Nanobody substitutions against a Hymenobacter plug domain-containing protein

The surface covered by the nanobody was made largely of β-strands, where small hydrophobic side chains such as valine and alanine lay among polar and charged ones. It belonged to a TonB-dependent receptor plug domain-containing protein from Hymenobacter sp. APR13, and the sequence used may be only one domain of that protein.

Target sequence: MGPRQAPGTIQLSQDLVLLANQTIAVRDLKSIVVTSDQYAGAVRGRGVSSGAGNIVLTYKSAAREAAFPVVIQSAQELQLLRDLSAYWRSQQVTALVMD

Starting nanobody: QVQLQESGGGLVQAGGSLRLSCAASGTLYRIILMGWYRQAPGKERELVASIISGVITNYADSVKGRFTISRDNAKNTVYLQMNSLKPEDTAVYYCAVADKNRRDIYEVYDYWGQGTQVTVSS

Every structure, and every gain or loss described here, was computed rather than measured. Residues were numbered sequentially along each chain, without an antibody numbering scheme. All substitutions were in the binder, and each step was compared with the working design, the best one up to that point.

Step 1 made R102E in CDR3, and predicted affinity fell. The arginine had rested against target A67 and hydrogen-bonded to its backbone. Glutamate cannot donate a hydrogen bond to a backbone carbonyl, which may explain the loss, but the variant could not be placed reliably on the target.

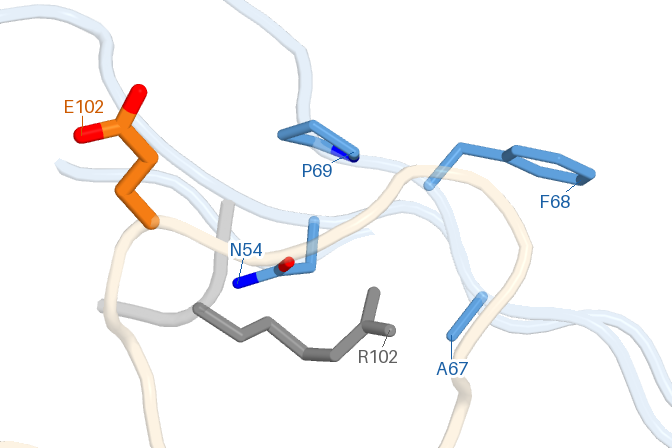
R102E, overlaid on the earlier pose, near target N54, A67, F68 and P69, with the old side chain in gray, the new one in orange and target residues in blue. Throughout, dashed lines are the polar contacts of just the one model drawn; only those that persist from model to model count as bonds in the text.

The variant in step 2, I32L + I56F + N58S, was predicted to bind more weakly. Binder I32 in CDR1 had touched target N54. In CDR2, I56 had lain against target V33 and T94, while N58 had hydrogen-bonded to target K30 and touched T58. Serine may have been too short or phenylalanine too bulky, but the binding geometry was uncertain and the effects were inseparable.

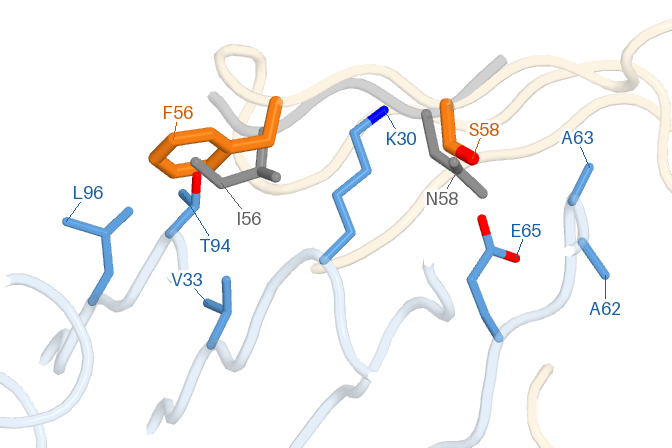
I56F and N58S near target K30, V33, T94 and L96.

Step 3 combined L33Y + I52T + V55W and ranked lower. Binder L33 in CDR1 and I52 in CDR2 had both leaned on target V56, with I52 also reaching V33, whereas binder V55 had only grazed target L96. Large rings and a more polar threonine could have disturbed this aliphatic patch, though no dependable model of the complex emerged.

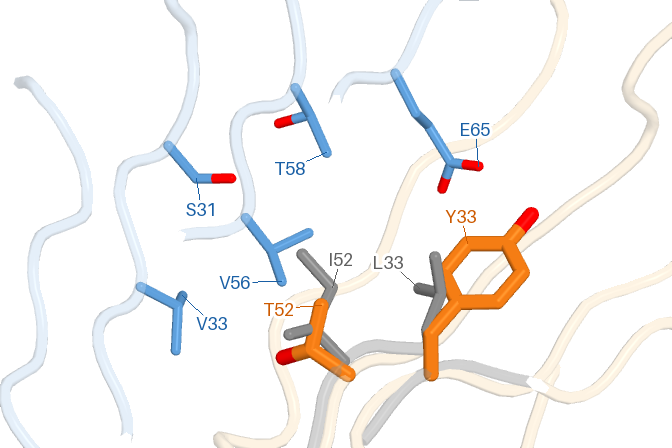
L33Y and I52T, overlaid on the earlier pose, near target V33, V56 and T58.

Y109R, in step 4, was predicted to impair binding. This CDR3 tyrosine had hydrogen-bonded to target E65. Arginine could in principle form a salt bridge there, but the variant's position on the target was unresolved. The placement of the tyrosine hydroxyl may have mattered more than an opposite charge.

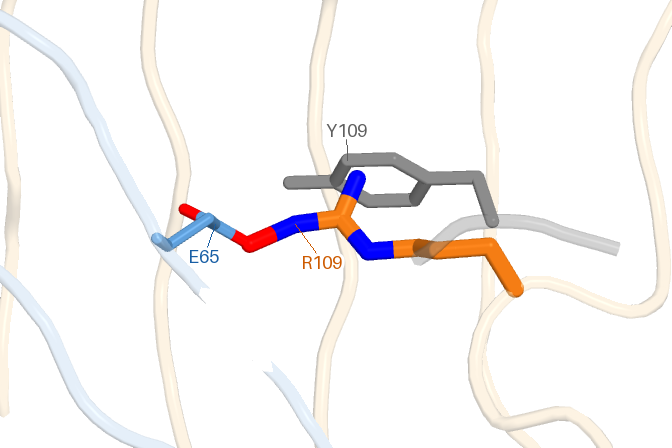
Y109R beside target E65.

With I52M in step 5, the nanobody was expected to be a weaker binder, and its pose was uncertain. Methionine kept the hydrophobic character but gave up the compact, branched shape that had fitted against target V33 and V56. Hydrophobicity alone was apparently insufficient.

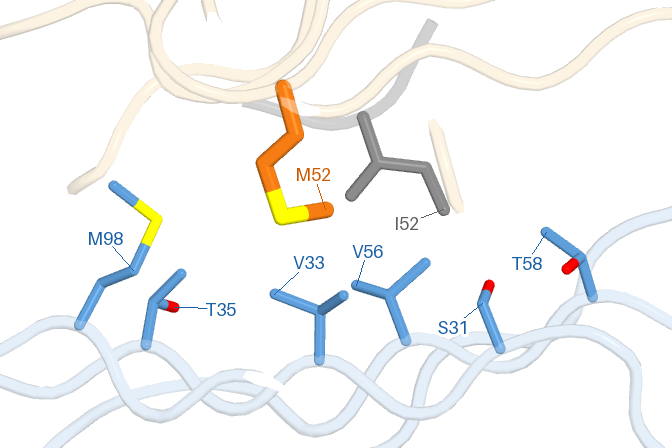
I52M among target V33, T35, V56 and M98.

Step 6 introduced S50Y in CDR2, and predicted affinity dropped. The serine had hydrogen-bonded to target E65. Tyrosine carries its hydroxyl much farther from the backbone and may have crowded the site, although no trustworthy pose was available to show this.

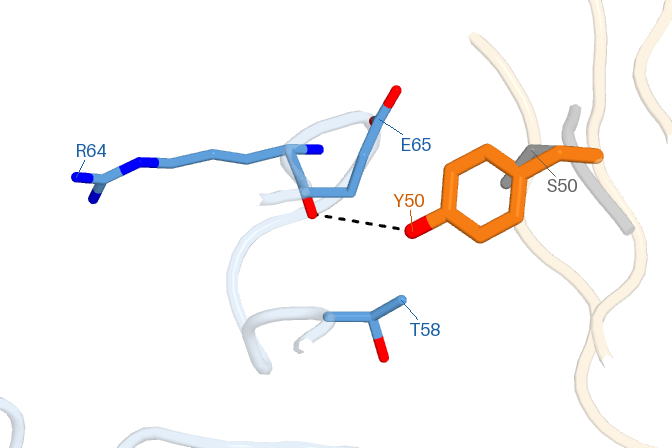
S50Y near target T58, R64 and E65.

S50T, in step 7, also ranked lower and left the pose in doubt. Threonine kept a hydroxyl at serine's distance from the backbone and added only a methyl group. Together with the tyrosine result, this suggested little spare room where the binder met target E65.

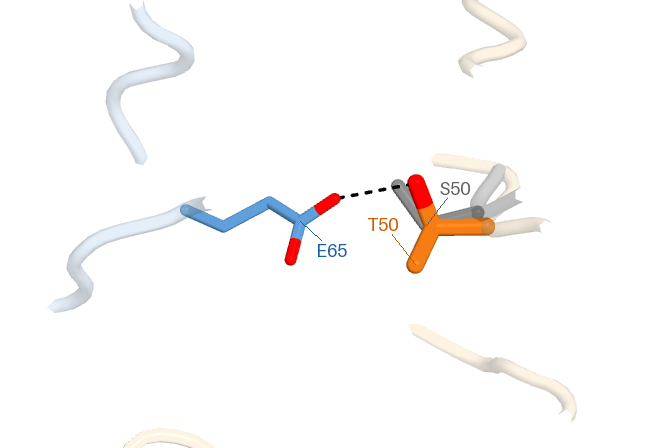
S50T beside target E65.

In step 8, I105P in CDR3 raised predicted affinity sharply. Proline kept the isoleucine's contact with target P69, and its backbone gained a hydrogen bond to target N54. The nanobody shifted: its R30 and I32 settled against target M98, and its T57 backbone bonded to target K30. Binder I32 left target N54, I52 left target V56, and S53 left target M98. Proline restricts the backbone, so it may have held CDR3 in a shape suited to this surface. The I105P variant became the working design.

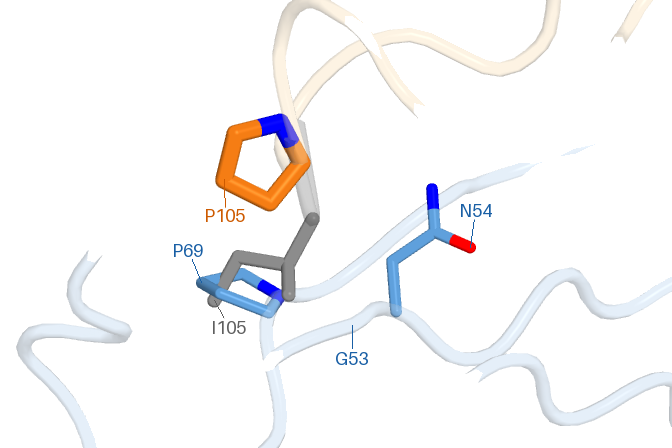
I105P near target G53, N54 and P69, with the earlier binder overlaid on the new pose.

Step 9 tried S53L + K100Y + R102D, which was predicted to bind far more weakly. In CDR2, binder S53 had only brushed target L96, while leucine reached target T35 and M98. In CDR3, K100 had bonded to the target backbone at S36 and D99, and tyrosine bonded instead to that of D37, A52 and G53. Position 102 traded contacts with target T35 and N54 for a salt bridge to target R4. The pose moved, costing binder R30 and I32 their hold on target M98 and P105 its hydrogen bond. The new contacts apparently did not repay this rearrangement.

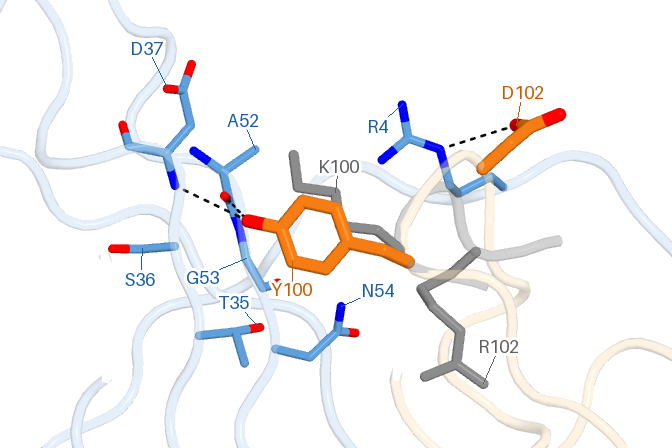
K100Y and R102D near target R4, T35, S36, D37, A52 and N54, with the earlier binder overlaid on the new pose.

R103L alone, in step 10, ranked much lower. Neither arginine nor leucine at this CDR3 position touched the target consistently. Elsewhere, binder R30 lost target M98 and binder N58 gained a hydrogen bond to target K30. These small changes did not explain so large a fall.

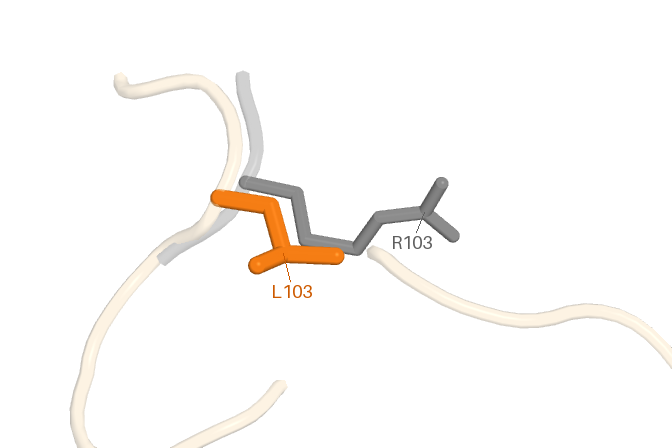
R103L, with the earlier binder overlaid on the new pose and no target residue near enough to draw.

Predicted affinity fell with Y106R in step 11. Both side chains lay against target P69 from CDR3, and the variant also gained the bond from binder N58 to target K30. Aromatic rings stack well on proline, so tyrosine may simply have been the better partner.

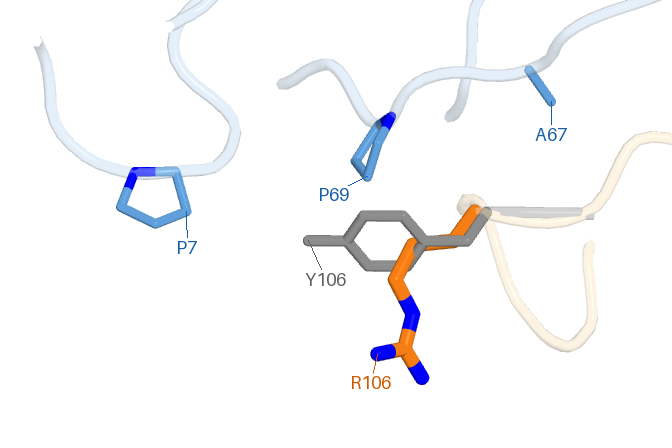
Y106R near target P7, A67 and P69.

Step 12 made K100N, which was predicted to improve binding. The lysine had reached across to target S36, M98 and D99. The shorter asparagine hydrogen-bonded to target T35, N54 and the A52 backbone, and its own backbone also bonded to target N54. As the pose adjusted, binder R30 formed bonds to the target backbone at S36 and M98, and binder I32 moved onto target T35. Both gave up their packing against target M98, and binder P105 lost its hydrogen bond. A compact amide that both donates and accepts seemed well suited to this polar patch. K100N joined I105P in the working design.

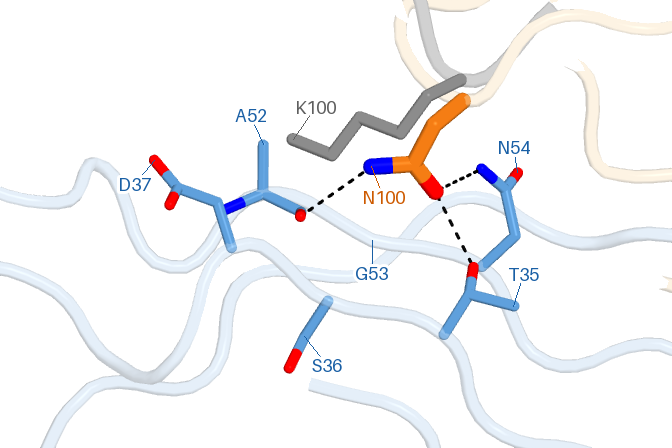
K100N near target T35, S36, A52 and N54, with the earlier binder overlaid on the new pose.

Step 13 repeated R103L on this background, and the variant was expected to be a much weaker binder. Neither side chain made a lasting contact. Binder L33 gained target V56 while binder Y106 lost target P7, which again left the size of the effect unexplained.

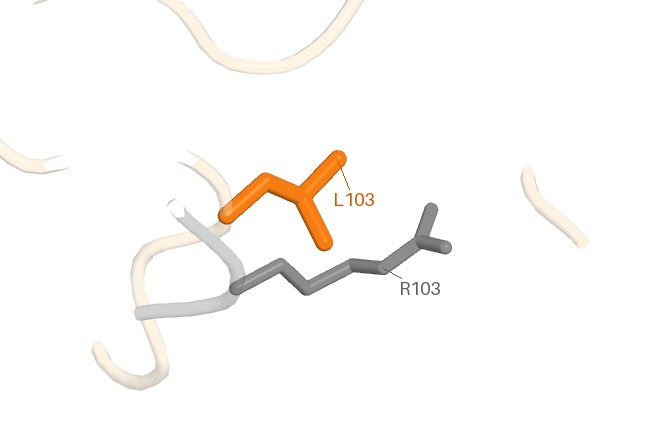
R103L, with no target residue near enough to draw.

L33I + S53F + Y106P, in step 14, lowered predicted affinity steeply. Binder position 33 went from skimming target E65 to resting on V56, and phenylalanine at 53 exchanged target M98 for V33, T35 and V56. Binder Y106 had touched target P7 and shared a backbone hydrogen bond with Q5, but proline, which has no backbone NH, kept neither. The pose shifted, binder R30 lost its bonds to the target backbone, and I32 left target T35. Losing these anchors may have outweighed the added hydrophobic contact, though no single substitution could be blamed.

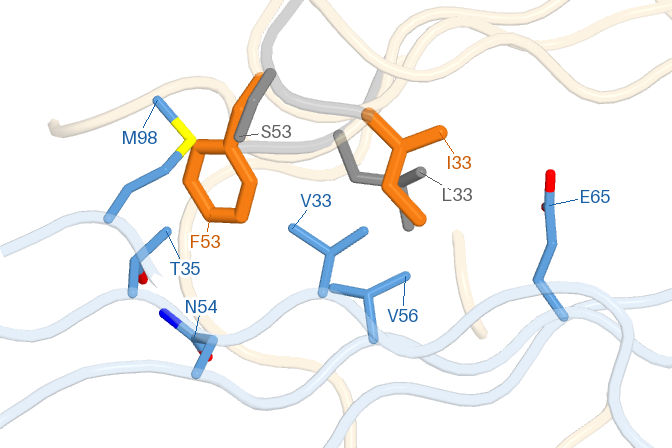
S53F and L33I near target V33, T35, V56, E65 and M98.

Step 15, Y29H + Y59L + V108M, ranked far lower. In CDR1, position 29 lost a faint contact with target D37, and in CDR2, position 59 stayed marginal near target A63. In CDR3, V108 had nestled against target P3, Q5, E65 and A66. Methionine kept E65 and A66 and reached A67, but let go of P3 and Q5. Binder R102 also lost its hydrogen bond to target N54. A looser grip on the target's N-terminal segment was one possible cause.

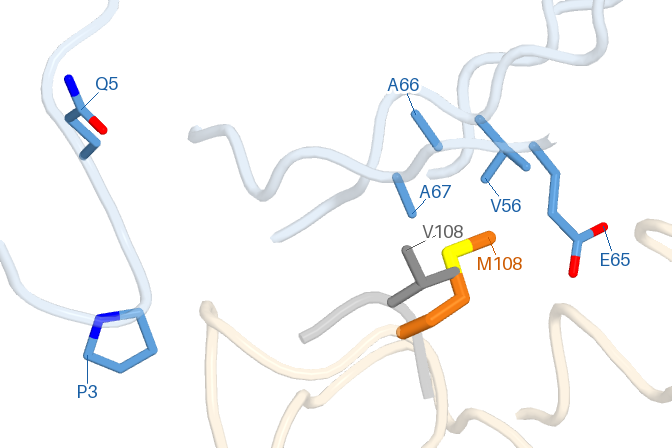
V108M near target P3, Q5, E65, A66 and A67.

With A98R + R103L + D104N in step 16, the nanobody was predicted to bind more tightly. None of the original CDR3 residues at these positions had held a steady contact. Binder R98 now hydrogen-bonded to target N54 and lay against A67, as binder R102 withdrew from N54. Binder L103 rested on target A52 and P69, and N104 lightly touched target Q5, A67 and P69. In CDR1, Y29 gained a hydrogen bond to target D37. Since R103L alone had twice ranked much lower, its partners may have reshaped the loop so that leucine could reach a nonpolar spot. The credit belonged to the combination, which was carried into the working design.

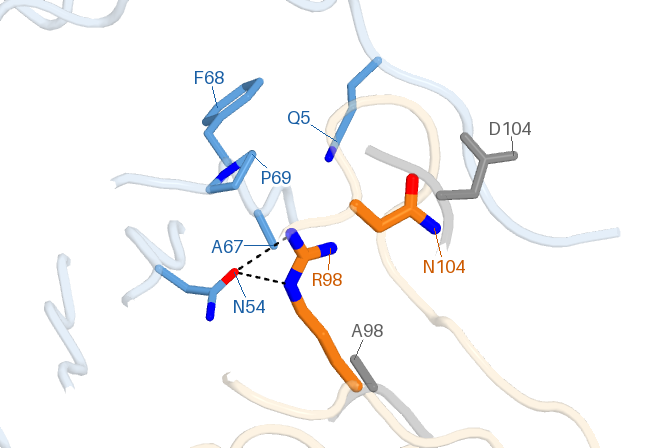
A98R and D104N near target Q5, N54, A67 and P69.

I52Y, in step 17, was predicted to impair binding severely. Tyrosine kept the isoleucine's contacts with target V33 and V56, and added hydrogen bonds to target T35 and the backbone of V33, T35 and N54. However, binder Y29 lost its bond to target D37, and R30 lost its bonds to target S36 and M98. The ring may have displaced CDR1. As with methionine, a residue of different shape seemed a poor substitute for isoleucine.

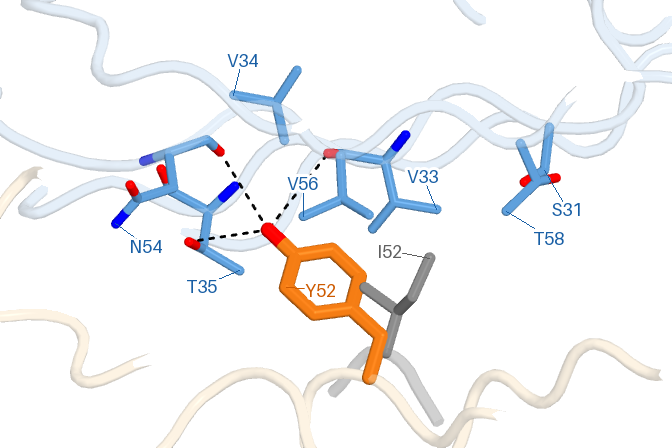
I52Y among target V33, T35, N54 and V56.

The best design overall came from step 16 and carried A98R + K100N + R103L + D104N + I105P. It ranked far higher than the starting nanobody, and its interface was modelled with confidence.

Final nanobody: QVQLQESGGGLVQAGGSLRLSCAASGTLYRIILMGWYRQAPGKERELVASIISGVITNYADSVKGRFTISRDNAKNTVYLQMNSLKPEDTAVYYCAVRDNNRLNPYEVYDYWGQGTQVTVSS

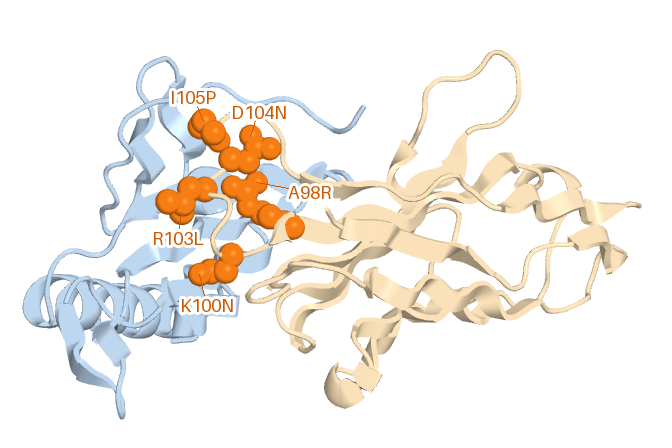
The final complex, with the target in pale blue, the binder in pale orange and side chains that differ from the start as orange spheres.

The predictions favored a binder whose CDR3 met target T35, A52 and N54 with a compact amide at 100 and covered target P69 with proline at 105. Arginine at 98 and leucine at 103 were favored as a set with N104. Target E65 was best served by a small hydroxyl at binder position 50 and tyrosine at 109, and target V33 and V56 by isoleucine at 52. Around this core, binder Y29 and R30 bonded to target D37 and the S36 and M98 backbone, I56 and N58 covered the strands near target V33 and K30, and Y106 and V108 held the target's N-terminal segment.

The predictions argued against enlarging binder position 50, replacing I52, swapping Y106 or Y109 for arginine, placing an acid at 102, or introducing L103 alone. They also disfavored variants that gained local contacts while CDR1 lost its hold on the target.